# Mutations in a minibinder designed against a Bradyrhizobium VapC toxin

The target is a type II toxin-antitoxin system VapC family toxin from an unclassified Bradyrhizobium.

Target sequence: MSHYLDTSVVVALLLQDAHSSRTDTWLIREKPTILASDFCAVEFAAVVSRRVRMNRLTAETANLAFRRFDEWLSRNVQIVRCAPEHMAAAGQIVRDFTSKLSAPDAIHLAITRHSGATLATFDDRLAEAARWHAVPVMIPD

Starting binder sequence: MSLEEQLDLMWSLIRKFKEENPGLSVEEVQRRFDERYGKLSEYQAIVYVSDGEFLFAVRPKPKQ

All structures and binding changes described here are computational predictions, not experimental observations.

## 1. Mutant V49T/S50V/D51V

With V49T, S50V and D51V, the binder is predicted to bind far worse than the starting design, which remains the reference. No reliable pose emerges. In the reference, V49 on strand 1 lies against target K31, S50 hydrogen-bonds to the backbone of target I34, and loop residue D51 grazes target T33. Losing the serine hydroxyl is one possible cause.

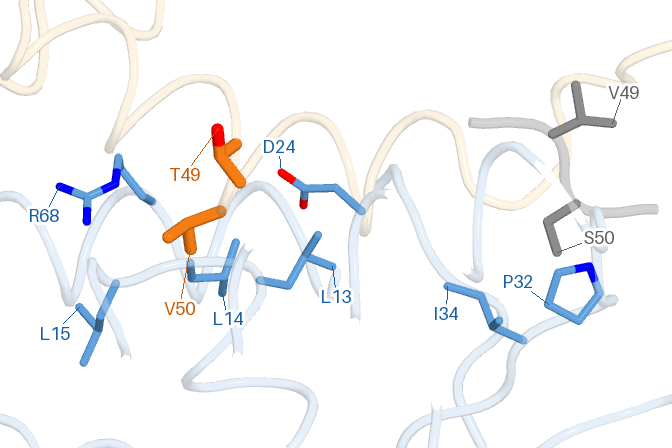
S50V and V49T overlaid on the reference pose near target P32 and I34, with old side chains gray, new ones orange and target residues blue. The close-ups each come from a single predicted structure, whose polar contacts are dashed; some don't hold up in repeat predictions, and the text doesn't count them.

## 2. Mutant Y43F/Q44R/I46V

Y43F, Q44R and I46V leave the modelled interface about as good as before, and the reference stands. On strand 1, F43 rests on target R68 as tyrosine did, suggesting that the hydroxyl is dispensable. R44 trades slight contact with target Q16 for a salt bridge to target D24, while the shorter V46 keeps D24 but loses target L13. The hydrogen bond to Q16 passes from binder P60 to R59. Gains and losses may cancel.

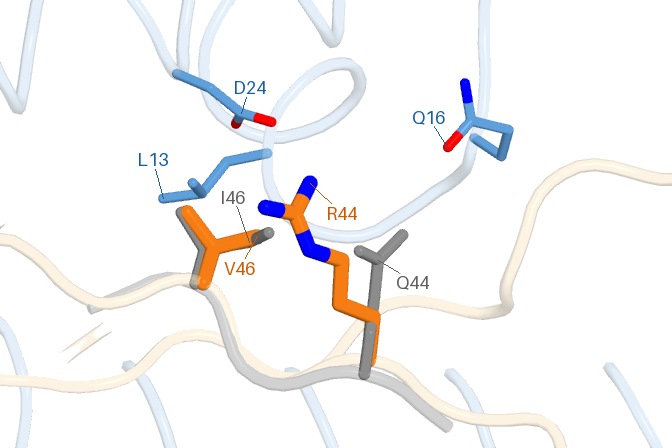
I46V and Q44R with target L13, Q16 and D24.

## 3. Mutant L7I/D51S/P60V

The modelled interface deteriorates sharply with L7I, D51S and P60V, which are discarded. Placement becomes uncertain. In the reference, L7 on helix 1 nestles against target L64, R67 and R68, while P60 on strand 2 contacts R68 and hydrogen-bonds through its backbone to target Q16. Both may depend on side-chain shape, whereas D51 is peripheral.

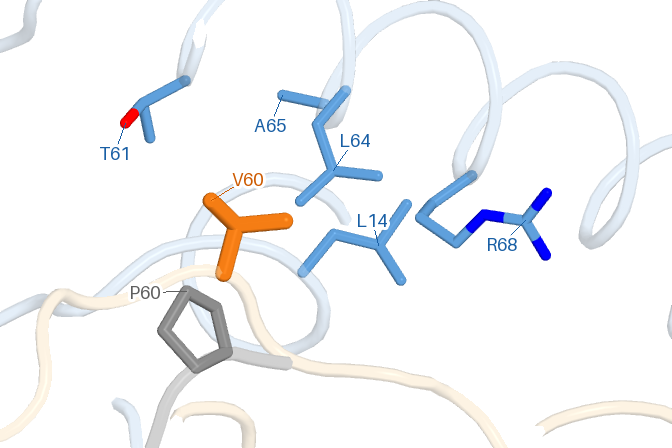
P60V with target T61, L64 and R68.

## 4. Mutant L7N/A57M/K61H

Combining L7N, A57M and K61H gives a binder predicted to bind much worse, so the reference is kept. The model cannot dock it reliably. Asparagine puts a polar group where leucine covered target L64, and methionine may overfill the space where A57 on strand 2 meets target L13. Loop residue K61 only brushed target Q16.

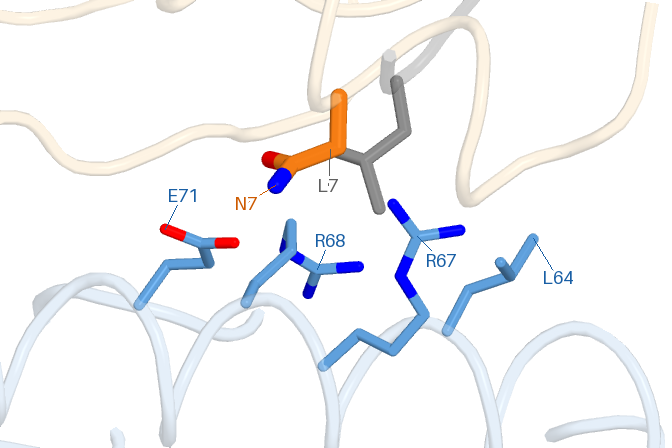
L7N overlaid on the reference pose near target L64, R67 and R68.

## 5. Mutant Y43D/L55A/P62Q

Y43D, L55A and P62Q cause a large deterioration of the modelled interface and are not retained. No dependable complex results. The mutations remove the ring lying on target R68 and shorten the strand 2 side chain lying on target N76, so lost packing is a plausible explanation. P62, in a loop, hardly reached target Q16.

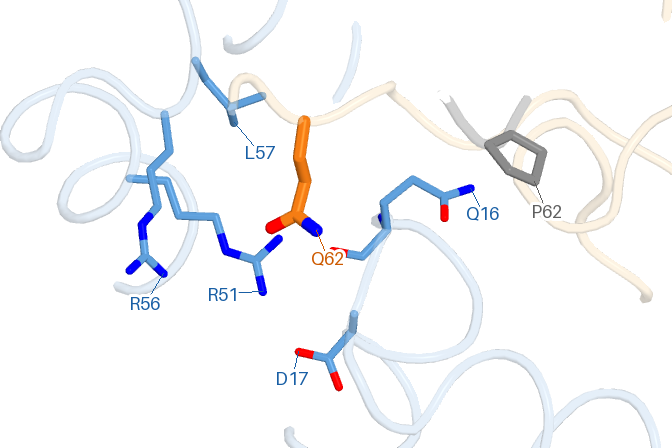
P62Q overlaid on the reference pose near target Q16 and D17.

## 6. Mutant E27R/S50D/R59Y

The mutant carrying E27R, S50D and R59Y is predicted to bind far worse and is set aside. Its pose is unresolved. In the reference, R59 on strand 2 hydrogen-bonds to the backbone of target A12 and L13, lies along L14 and L15, and pairs with D24. Tyrosine cannot reproduce that charged network. However, S50D also alters the partner of target I34, and E27R reverses a helix 2 charge beside target I28.

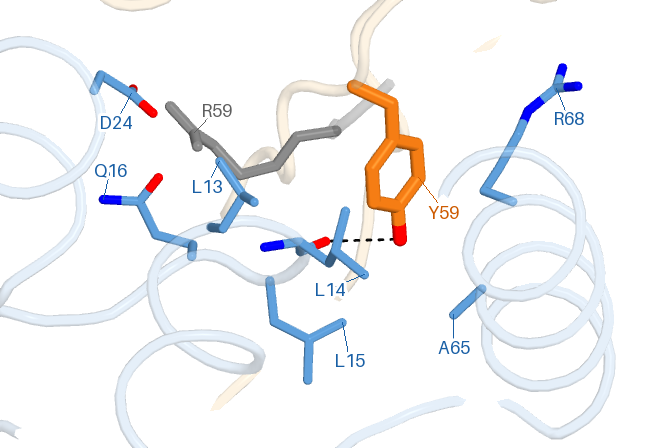
R59Y with target L13, L14, L15 and D24.

## 7. Mutant E4K/Y48F/L55Y

With E4K, Y48F and L55Y, the modelled interface deteriorates greatly, and the reference is unchanged. No trustworthy pose is found. E4 on helix 1 formed a salt bridge with target R67, which lysine would repel. Y48 on strand 1 contacted target L27 and I34 and hydrogen-bonded to W72 and the N76 backbone, but phenylalanine lacks its hydroxyl. Added bulk at binder position 55 could also contribute.

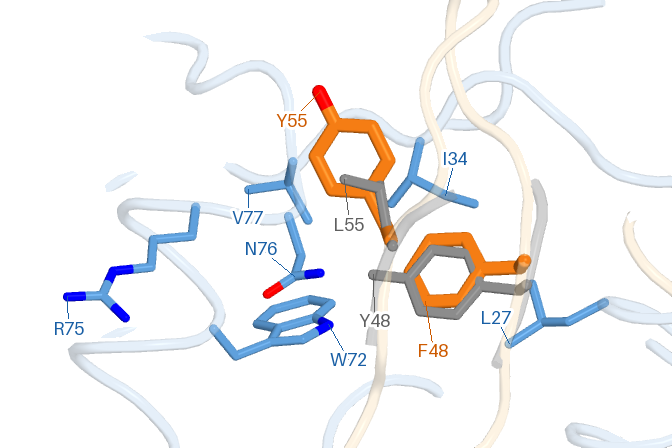
Y48F and L55Y with target L27, I34, W72 and N76.

## 8. Mutant K18N/Q44Y/K61N

After K18N, Q44Y and K61N, the binder is predicted to bind much worse, and the mutations are dropped. It has no well-defined placement. K18 on helix 1 only skimmed target N76, as Q44 and K61 did target Q16. These marginal contacts do not explain the result.

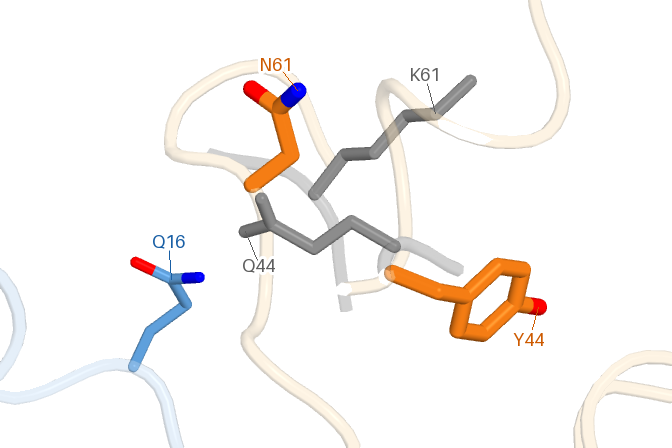
K61N and Q44Y overlaid on the reference pose near target Q16.

## 9. Mutant I14A/F54L/L55K

The modelled interface improves with I14A, F54L and L55K, and this mutant becomes the reference. K55 preserves leucine's packing on target N76 and adds a hydrogen bond to the backbone of target R75, as suits a long side chain with a polar tip. Binder R15 also gains a salt bridge to target E71. Positions 14 (helix 1) and 54 (strand 2) make no stable target contact before or after, though indirect effects cannot be excluded.

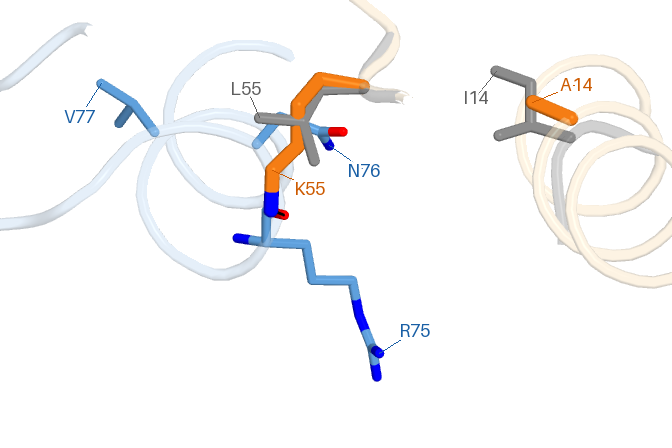
L55K and I14A with target R75, N76 and V77.

## 10. Mutant D8E/W11F/K63D

Adding D8E, W11F and K63D yields a binder predicted to bind better, which is the new reference. On helix 1, the longer E8 keeps the salt bridge to target R67 and now also packs against it. Tryptophan lay on target E71, whereas F11 reaches R67 and R68 too. Loop position 63 stays off the interface.

Binder L3 now meets target L64, and binder R15 and K18 engage target R75. Meanwhile, binder E27, D51 and K55 lose polar links to target K31, T33 and R75, respectively. A closer fit of helix 1 may outweigh those losses.

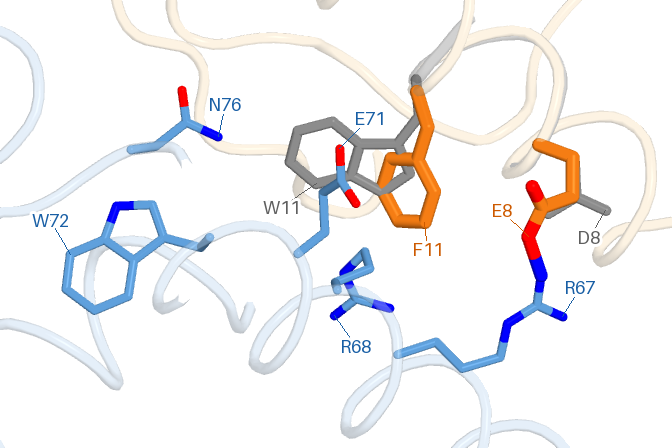
W11F and D8E with target R67, R68 and E71.

## 11. Mutant V26I/V49R/Q64L

V26I, V49R and Q64L improve the modelled interface and are carried into the reference. On helix 2, I26 reaches target I28, which valine did not steadily touch, and this hydrophobic contact may help. R49 lies against target K31 as valine did, presumably through its aliphatic stem, despite their like charges. Binder position 64 has no lasting target contact in either form.

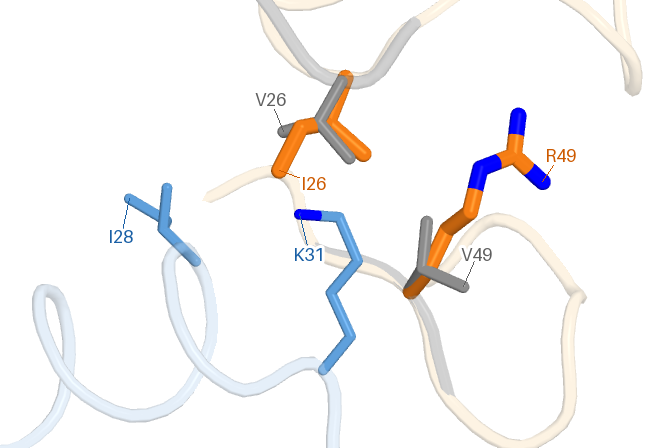
V49R and V26I with target I28 and K31.

## 12. Mutant F11Y/R49D/K61T

With F11Y, R49D and K61T, the design is predicted to bind far worse, so the reference holds. The pose is no longer reliable. Tyrosine adds a hydroxyl where F11 sits on target R68 and E71, and aspartate offers less surface to target K31 despite its complementary charge. Either might matter; K61 had little contact.

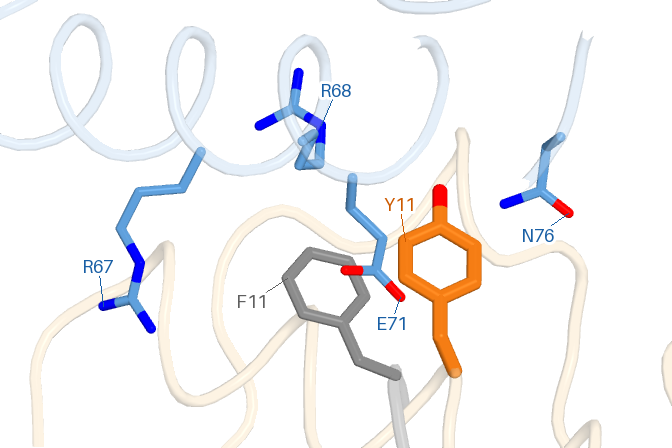
F11Y overlaid on the reference pose near target R67, R68 and E71.

## 13. Mutant F11L/R49E/F56Q

The modelled interface deteriorates severely with F11L, R49E and F56Q, and none is kept. L11 loses phenylalanine's contacts with target R68 and E71, and binder E4 and L7 no longer rest on target L64. E49 gains a salt bridge to target K31, and Q56 on strand 2 retains the backbone hydrogen bond to target N76. Binder Y43, D51 and P60 also gain contacts, but these apparently cannot offset a loosened helix 1.

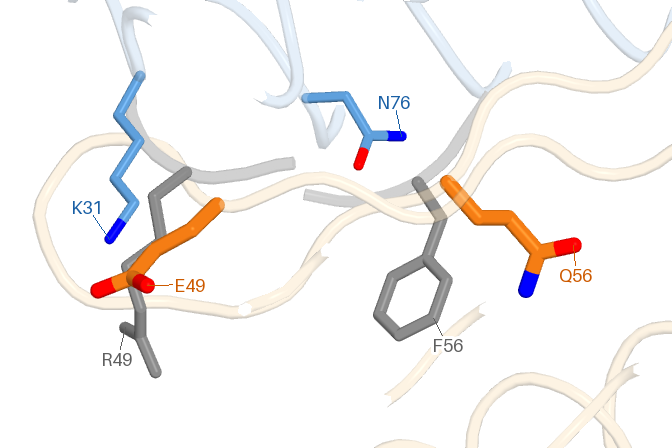
R49E and F56Q with target K31 and N76.

## 14. Mutant E8P/S50Y/V58A

E8P, S50Y and V58A produce a binder predicted to bind much worse, and they are rejected. No convincing pose remains. Proline removes a salt bridge to target R67 and may distort helix 1. Tyrosine is probably too large where S50 bonds to the backbone of target P32 and I34, and alanine offers target R68 less surface than V58 on strand 2.

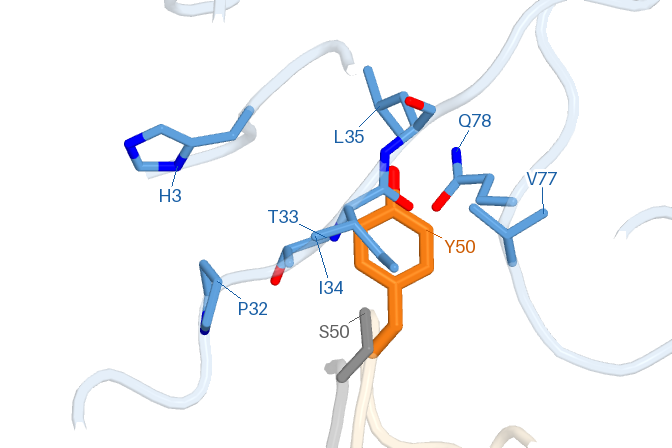
S50Y overlaid on the reference pose near target P32, T33 and I34.

## 15. Mutant Q44T/S50T/R59M

Introducing Q44T, S50T and R59M makes the modelled interface deteriorate steeply, leaving the reference in place. The binder cannot be positioned with confidence. Methionine lacks the group through which R59 bonds to target A12, L13 and D24. Threonine keeps the hydroxyl of S50, but its methyl may crowd the target backbone. Q44 was marginal.

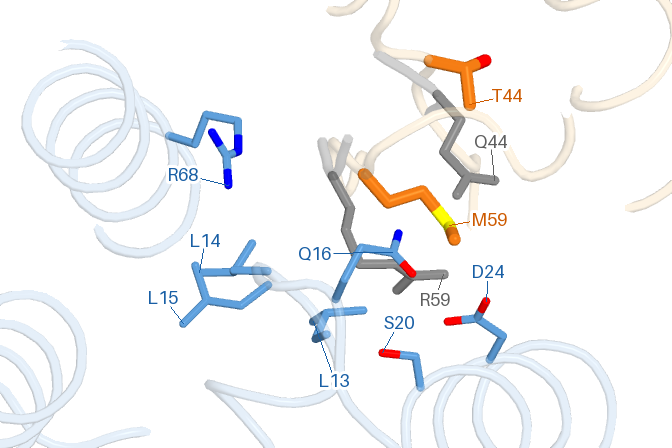
R59M and Q44T overlaid on the reference pose near target L13, Q16 and D24.

## 16. Mutant E4M/S50E/K55H

The combination of E4M, S50E and K55H is predicted to bind far worse and is not adopted. Its placement is indeterminate. Methionine cannot form the salt bridge to target R67, glutamate is a poor substitute for serine beside the backbone of target P32 and I34, and histidine changes the surface facing target N76. Their effects cannot be separated.

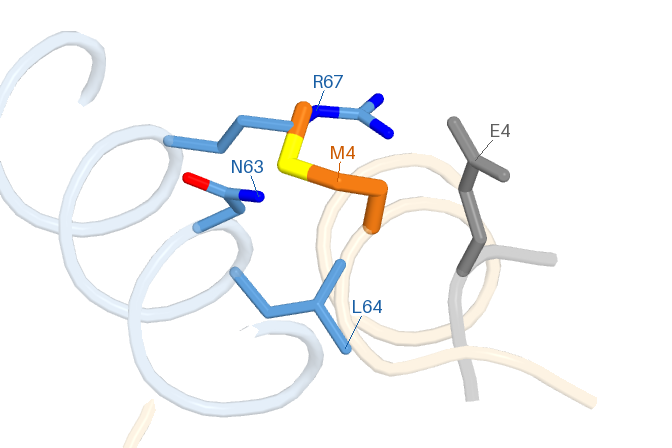
E4M overlaid on the reference pose near target L64 and R67.

## The best design and what the target favors

The best design is mutant 11, which includes the mutations of mutants 9 and 10. It has a confidently modelled interface and is predicted to bind far better than the starting design.

Final binder sequence: MSLEEQLELMFSLARKFKEENPGLSIEEVQRRFDERYGKLSEYQAIVYRSDGELKFAVRPKPDL

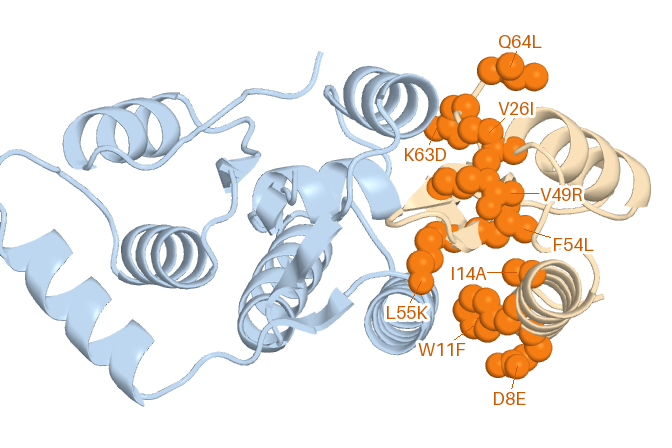
The final complex, with the target pale blue, the binder pale orange and mutated side chains as orange spheres.

Because mutations were always tested together, individual preferences are inferences. On helix 1, the predictions favor acidic residues at positions 4 and 8 facing target R67, leucine at 7 against target L64, and phenylalanine at 11 against target R68 and E71. Binder R15 pairs with E71, and K18 bonds to target R75 and N76. On helix 2, isoleucine at 26 suits target I28.

On the strands, the predictions favor a ring at 43 over target R68, Y48 with its hydroxyl near target W72, a small S50 beside the target backbone, and R59 linking target A12, L13 and D24. Lysine suits position 55, and the backbones of binder residues 56, 58 and 60 hydrogen-bond to target N76, R68 and Q16, respectively.

The predictions argue against replacing S50 or R59, removing the acid at 4, or disturbing the packing at 7 and 11. An added salt bridge, as at binder position 44 or 49, does not guarantee better predicted binding when packing is lost elsewhere.